The starting design is a 92-residue helical minibinder that rests its second and third helices against a mostly helical patch of bacterial Beta-Ig-H3/fasciclin. Every structure and binding outcome here is computed, and none is measured.

Target sequence: MPDLLDTAINAGCFTTLVDAINAASMAQALKTEGPFTVFAPTDEAFSKLPSGTVETLLENIPDLIAILRYHIIPDQIILAADIPQNQSLETSEGSSVKIQVSDDSIHINEAKVINTDVKADNGVIHVIDSVIIPQSMGKLLALN

Starting design: DEDLDRLLEAILKFLDVLEKVGKGSFDGDLFEVHKERVREYAKSGDADKLLKYAESLVNLYAGEPDFKKHEEEYKEPEEELRKLIEELKKRQ

Modelled complex:
Amino acid sequence: MPDLLDTAINAGCFTTLVDAINAASMAQALKTEGPFTVFAPTDEAFSKLPSGTVETLLENIPDLIAILRYHIIPDQIILAADIPQNQSLETSEGSSVKIQVSDDSIHINEAKVINTDVKADNGVIHVIDSVIIPQSMGKLLALN
Amino acid sequence: DEDLDRLLEAILKFLDVLEKVGKGSFDGDLFEVHKERVREYAKSGDADKLLKYAESLVNLYAGEPDFKKHEEEYKEPEEELRKLIEELKKRQ
């Protein structure tokens, strides 16, 4: 079974995420460490960010790392069936995401989960339809 | 530029201490990425990017669980860098 990074690469819809992981020097961690639960935004999810946002993050690697870590839950594999309803989960960034589960959808903050339980050797991926941003950085990115 | 050299030296000192306390080979690769970028910005004379990078570095690593255990070892370099960041922001 491939690791988290190779799983994301093989899916083909996470090219921006993989580029960001490589730029932040986080690729080896996702190949060898864990277990992790990863909320992975698609390339379409990244396209919803204001123009130039990804380029700006690539110029300031510490901010990029913080955002990437915000998409990772450390030290556990949380399958969709185990996602706690209406609770918060602490991310590798250190702040939490809010989980909202309804009959038809799972939301991580404002992002909708569009595919679940993509299993890897060292974790699990849940695919999300928008990039989640730590509250401390929302103002910095302006989301415009 | 004297301010740019001071800022670069303070950043590199902070990164060197964080790299020692971080231990992990994965964090070691990341610290080399940081060092390369800050040297590049200092060489190109881009004081605004270097200053923003320094602020983001301090914010990223301050309070992070894995590094917080070693606060005593990086506290002084962090305080020196924070003070310099504030000084240089006032000159803008």

The binder's His34, Tyr53, Ser56, Leu57 and Leu60 gather around target Pro62, while its Lys49 and Glu64 form salt bridges with target Glu59 and Arg69, respectively. Residues belong to the binder unless marked as the target's. Each mutant is compared with the parent sequence, the best design so far, which changes only when a mutant beats it.

Problem: Going by the prediction, would you keep Tyr41Phe + Lys52Arg + Gly63His or drop it?

Solution: Keep it; predicted binding improves greatly, and this becomes the parent sequence. Lys52 only grazes target Asn60, whereas Arg52 forms a salt bridge with target Asp63 and lies against target Leu140. Phe41 gives up a hydrogen bond to the backbone of target Glu59, position 63 still makes no lasting contact, and Asp27 now meets target Ser25. Arginine's reach may explain the gain, though it is not tested alone.

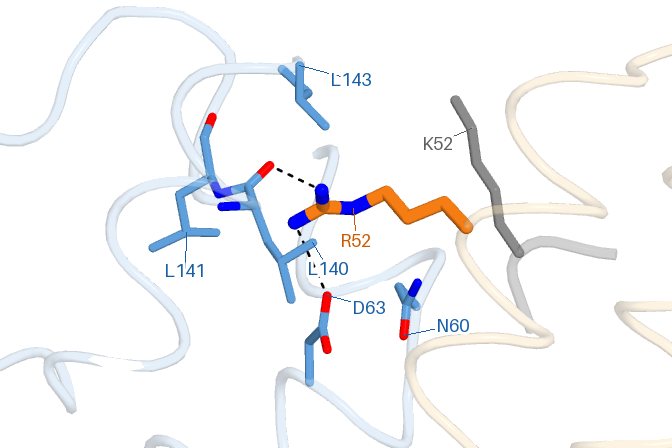
Lys52Arg, with the old side chain gray and the new one orange, near target Asn60, Asp63 and Leu140 in blue. Dashes in these pictures mark polar contacts in a single prediction; some don't hold up in repeat predictions, and the text doesn't count them.

Problem: Can you tell me whether Asp27Gly + Arg37Val + Tyr53Trp improves or worsens predicted binding?

Solution: It worsens it sharply, leaving no reliable model of the complex. Valine cannot reproduce Arg37's hydrogen bonds to the backbone of target Leu58 and Glu59, and glycine removes the side chain beside target Ser25. Tryptophan may crowd target Asn60 and Pro62, where Tyr53 fits.

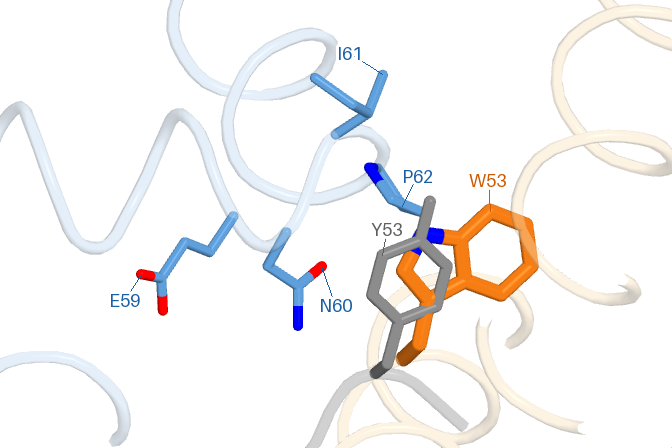
Tyr53Trp beside target Glu59, Asn60, Ile61 and Pro62.

Problem: Could you tell me whether Asp27Ala + Tyr53Pro + Glu55Arg improves affinity?

Solution: No, predicted affinity drops steeply, and the binder's placement is uncertain. Proline removes the ring that covers target Asn60 and Pro62 and probably distorts helix 3. Ala27 shortens a side chain that meets target Ser25, while Glu55 has no stable target contact to lose.

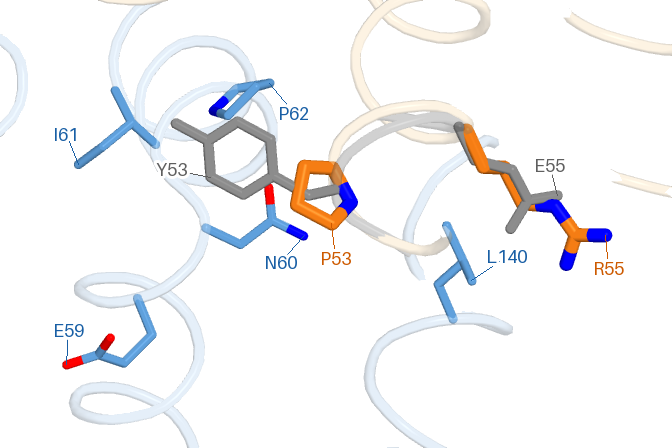
Tyr53Pro + Glu55Arg with target Asn60, Pro62 and Leu140.

Problem: Is Val33Thr + Phe41Trp a stronger binder than the parent sequence, or a weaker one?

Solution: A much weaker one, by prediction, with no dependable pose. Val33 and Phe41 only brush target Ile61 and Glu59, respectively, so lost contacts explain little. Added polarity at 33 or bulk at 41 may disturb the fit.

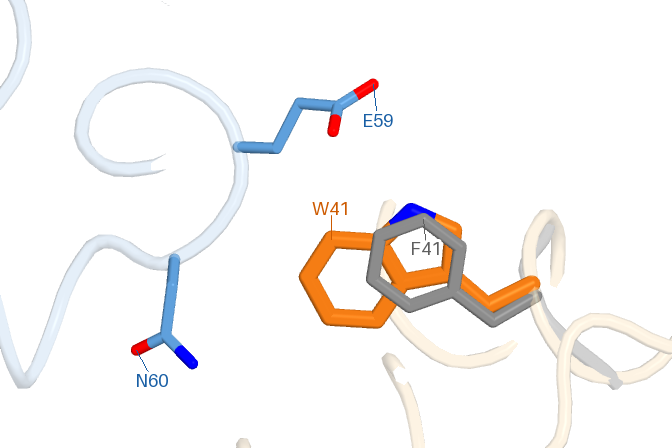
Phe41Trp, overlaid on the parent pose, near target Glu59 and Asn60.

Problem: Is Glu55Met + Leu57His worse at binding than the parent sequence?

Solution: Yes, it is predicted to be far worse, and no trustworthy arrangement emerges. Glu55 has no steady target partner, but Leu57 rests on target Pro62. A polar histidine probably suits that nonpolar ring poorly.

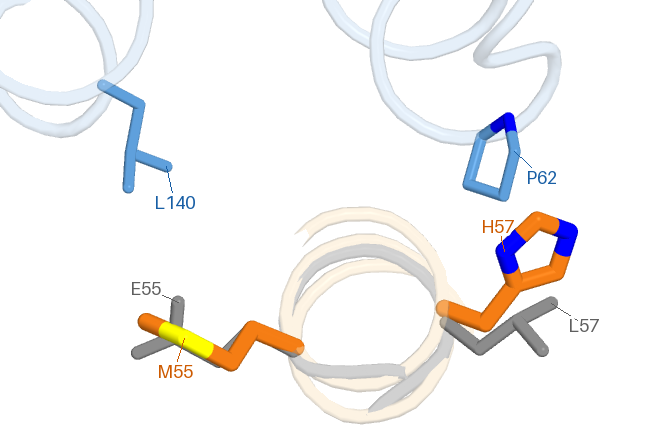
Leu57His + Glu55Met, overlaid on the parent pose, with target Pro62 and Leu140.

Problem: If Val33Leu + Phe41Tyr + Glu55Asp were the only difference from the parent sequence, would binding remain the same?

Solution: No, predicted binding would decrease greatly. Position 33 trades a glancing contact with target Ile61 for packing against target Ala24, Tyr41 regains the backbone hydrogen bond to target Glu59, and position 55 stays unengaged. Tyr53 and Pro65 pick up target Ile61 and Gly94, respectively, but Asp27 leaves target Ser25 and His34 leaves target Ile61. These mixed changes do not clearly explain the drop.

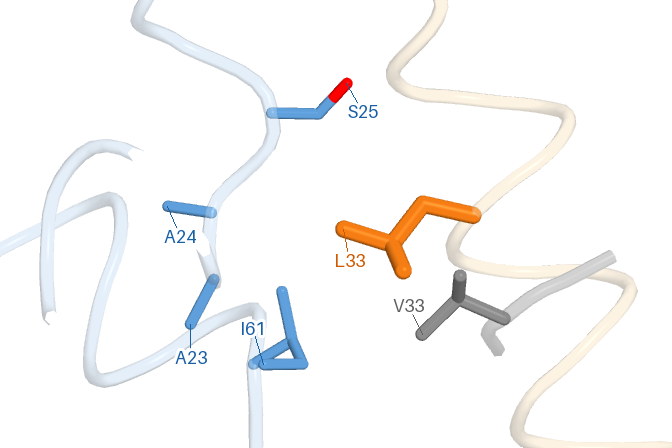
Val33Leu among target Ala23, Ala24, Ser25 and Ile61.

Problem: Would you keep Arg52His + Tyr53Arg + Ser56Leu or drop it?

Solution: Drop it; predicted binding suffers badly, and the pose is unresolved. Leucine cannot make Ser56's hydrogen bonds to target Asn60 and Asp63. Histidine is unlikely to preserve Arg52's salt bridge, and Arg53 takes the aromatic ring away from target Pro62.

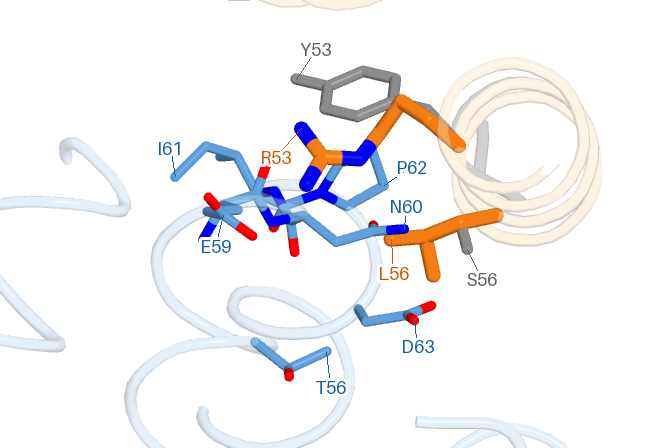
Tyr53Arg + Ser56Leu, overlaid on the parent pose, near target Asn60, Pro62 and Asp63.

Problem: Does Phe41Val + Tyr53His improve or worsen modelled binding?

Solution: It worsens it greatly. His53 still meets target Asn60 and Pro62, while Val41 loses a faint contact with target Glu59. The binder shifts: Phe26, Asp27 and His63 reach target Phe36, Arg69 and Glu93, respectively, but Asp27 leaves target Ser25 and His34 leaves target Ile61 and Pro62. The new contacts apparently cannot replace that central packing.

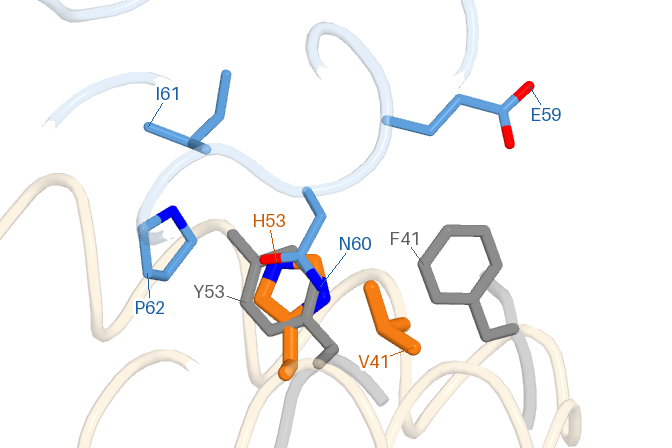
Tyr53His + Phe41Val beside target Glu59, Asn60 and Pro62.

Problem: Would you tell me whether Tyr53Leu + Glu55Pro + Ser56Val improves affinity?

Solution: No, computed affinity falls a long way, with no credible docking. Leu53 removes the ring lying against target Asn60 and Pro62, and Val56 lacks the hydroxyl that bonds to target Asn60 and Asp63. Position 55 has no target partner, but proline there may kink helix 3.

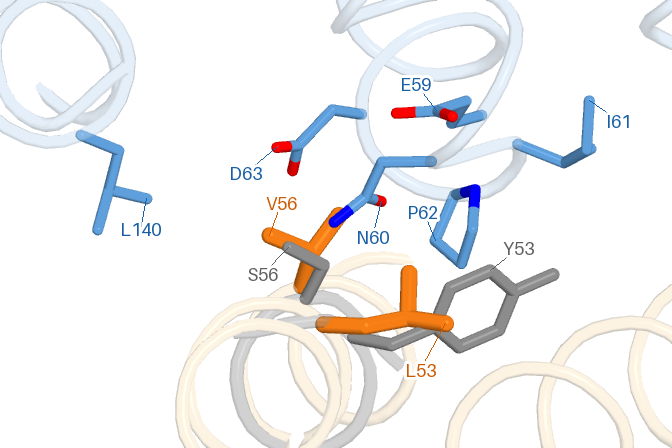
Ser56Val + Tyr53Leu, overlaid on the parent pose, with target Asn60, Pro62 and Asp63.

Problem: Which better describes Arg52Ile + Glu55Lys: a stronger binder than the parent sequence, or a weaker one?

Solution: A far weaker one in the prediction, which cannot place it reliably. Isoleucine has no charge to pair with target Asp63 as Arg52 does. Lys55 reverses a charge outside the direct contacts, and its share is unknown.

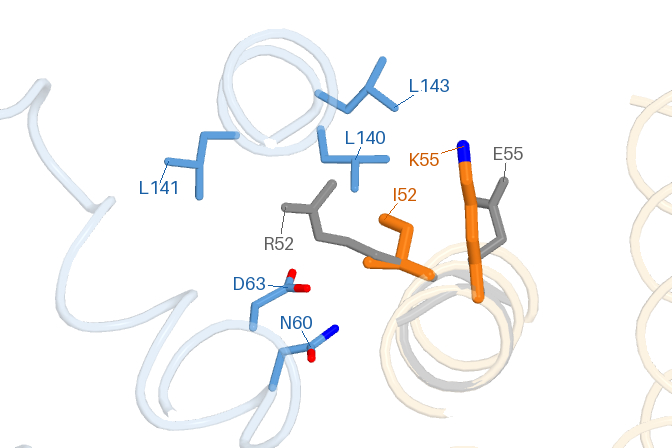
Arg52Ile + Glu55Lys, overlaid on the parent pose, near target Asp63 and Leu140.

Problem: Does Phe41Lys + Ser56Gln + Glu64Asp bind worse than the parent sequence?

Solution: Yes, much worse as modelled, and its position is in doubt. Glutamine can hydrogen-bond but may be too long for Ser56's place against target Pro62. Asp64 shortens the side chain paired with target Arg69, and Lys41 replaces a ring that skims target Glu59.

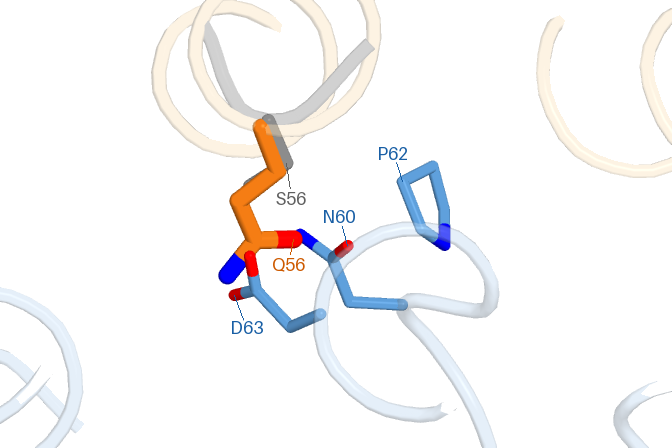
Ser56Gln, overlaid on the parent pose, beside target Asn60, Pro62 and Asp63.

Problem: With Ser56Gln + Glu64Tyr as the only difference, would binding remain the same?

Solution: No, it is expected to decrease sharply, and no convincing complex is found. Glutamine again may crowd target Asn60, Pro62 and Asp63, while neutral tyrosine cannot keep Glu64's salt bridge to target Arg69.

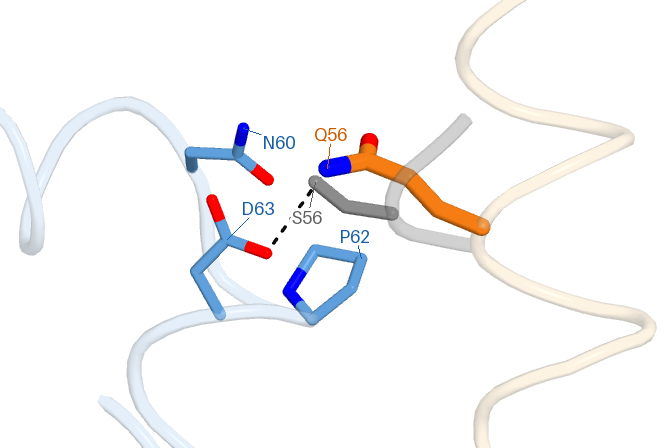
Ser56Gln with target Asn60, Pro62 and Asp63.

Problem: Would you keep Phe26Trp + Asp27Phe or drop it?

Solution: Keep it; predicted binding improves, and both mutations join the parent sequence. Phe26 merely brushes target Arg69, whereas Trp26 settles against target Ser25, Met26 and Ile65. Phe27 gives up Asp27's contact with target Ser25 and lightly touches target Ile65 and Arg69. Leu30 moves from target Ile65 to target Ala24 and Ile61. Tryptophan's broad ring plausibly covers this largely nonpolar patch better, though either mutation may contribute.

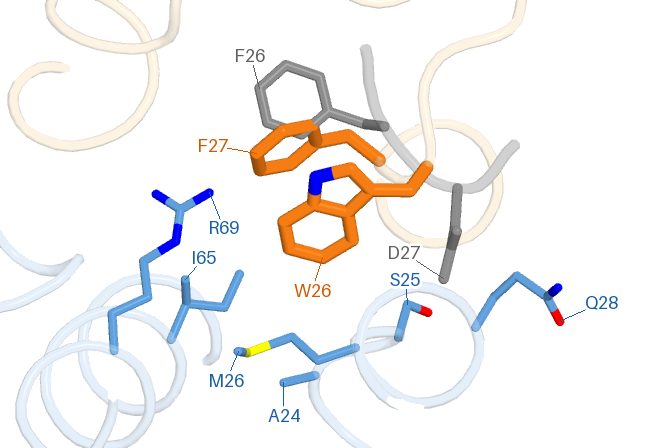
Phe26Trp + Asp27Phe near target Ser25, Met26, Ile65 and Arg69.

Problem: Can you say whether Leu30Asn + Ser56Phe + Leu60Trp improves or worsens computed binding?

Solution: It worsens it severely, leaving no settled pose. Asparagine brings polarity where Leu30 meets target Ala24, Ser25 and Ile61. Phe56 forfeits the hydrogen bond to target Asp63, and Trp60 may overfill leucine's space against target Pro62 and Ile65.

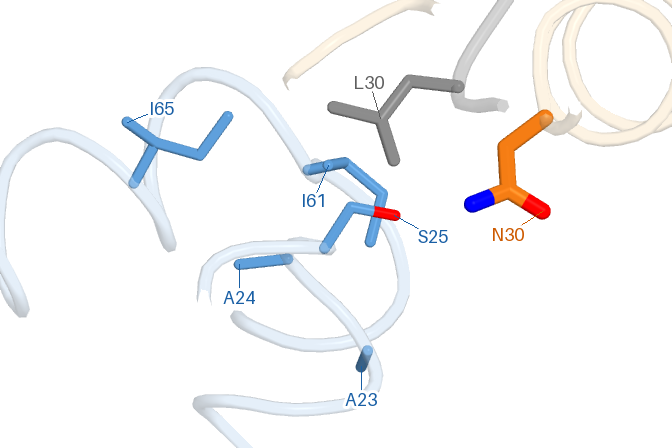
Leu30Asn, overlaid on the parent pose, among target Ala24, Ser25 and Ile61.

Problem: Could you tell me whether Leu30Phe + Glu64Lys improves affinity?

Solution: No, predicted affinity drops heavily, and the binding mode is unclear. Lys64 puts a positive charge where glutamate pairs with target Arg69, probably causing repulsion. Phenylalanine may be too bulky for Leu30's seat by target Ala24 and Ile61.

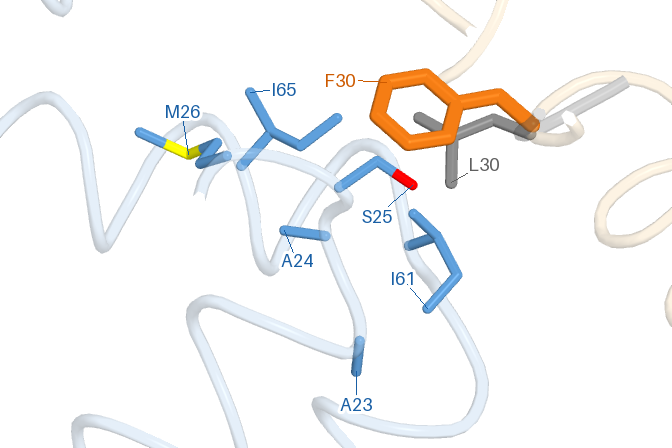
Leu30Phe, overlaid on the parent pose, near target Ala24, Ser25 and Ile61.

Problem: Is Val33Leu + Glu64Asp stronger or weaker than the parent sequence?

Solution: Much weaker, as predicted. Leu33 makes fuller contact with target Ile61, and Asp64 retains the salt bridge to target Arg69. Phe27 gains packing against that arginine and Ser56 a hydrogen bond to target Asn60, while Trp26 loses target Ser25 and Leu30 swaps target Ile61 for target Ile65. The contacts offer no clear reason for so large a loss.

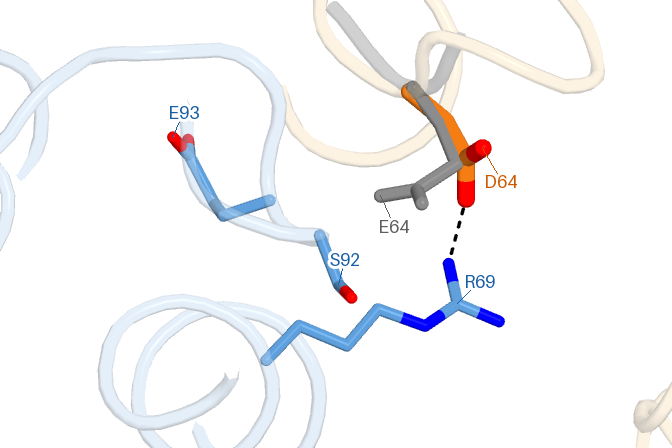
Glu64Asp, with the parent binder overlaid on the mutant's pose, near target Arg69, Ser92 and Glu93.

Problem: Is Phe41Met + Arg52Tyr worse at binding than the parent sequence?

Solution: Yes, far worse in the model. Met41 grazes target Glu59 just as Phe41 does. Tyr52 lies against target Asn60 and Asp63 and hydrogen-bonds to the latter, but arginine's salt bridge and its contact with target Leu140 are gone. A neutral hydrogen bond seems a poor substitute, though Met41 may also matter.

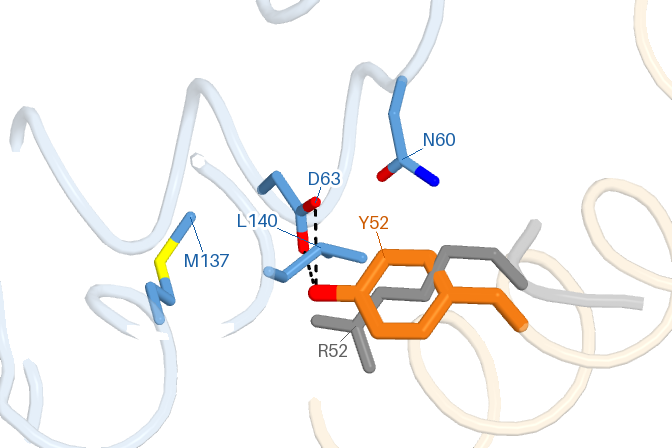
Arg52Tyr with target Asn60, Asp63, Met137 and Leu140.

The best design overall carries Phe26Trp + Asp27Phe + Tyr41Phe + Lys52Arg + Gly63His. It is predicted to bind far better than the start, with a confidently modelled interface.

Final design: DEDLDRLLEAILKFLDVLEKVGKGSWFGDLFEVHKERVREFAKSGDADKLLRYAESLVNLYAHEPDFKKHEEEYKEPEEELRKLIEELKKRQ

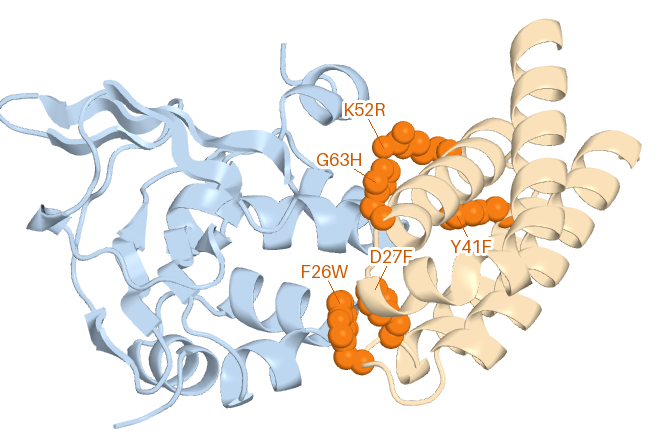
The final complex, with the target pale blue, the binder pale orange and side chains that differ from the start as orange spheres.

The predictions favor a snug fit around target Ile61, Pro62 and Ile65, supplied by His34, the aromatic Tyr53 and leucines at 30, 57 and 60. They favor small, hydrogen-bonding Ser56 beside target Asp63, and a broad ring at 26 against target Ser25, Met26 and Ile65. Around this center they favor matched charges: Lys49 with target Glu59, Arg52 with target Asp63, and Glu64 with target Arg69.

Since mutations always come in groups here, the cautions for single positions are inferences. The predictions argue against enlarging Ser56, replacing Arg52, Tyr53 or Glu64, making the interface leucines polar or bulkier, and putting proline in helix 3. Mutants that alter the lightly engaged Val33 or Phe41 also fare poorly, even when they gain contacts.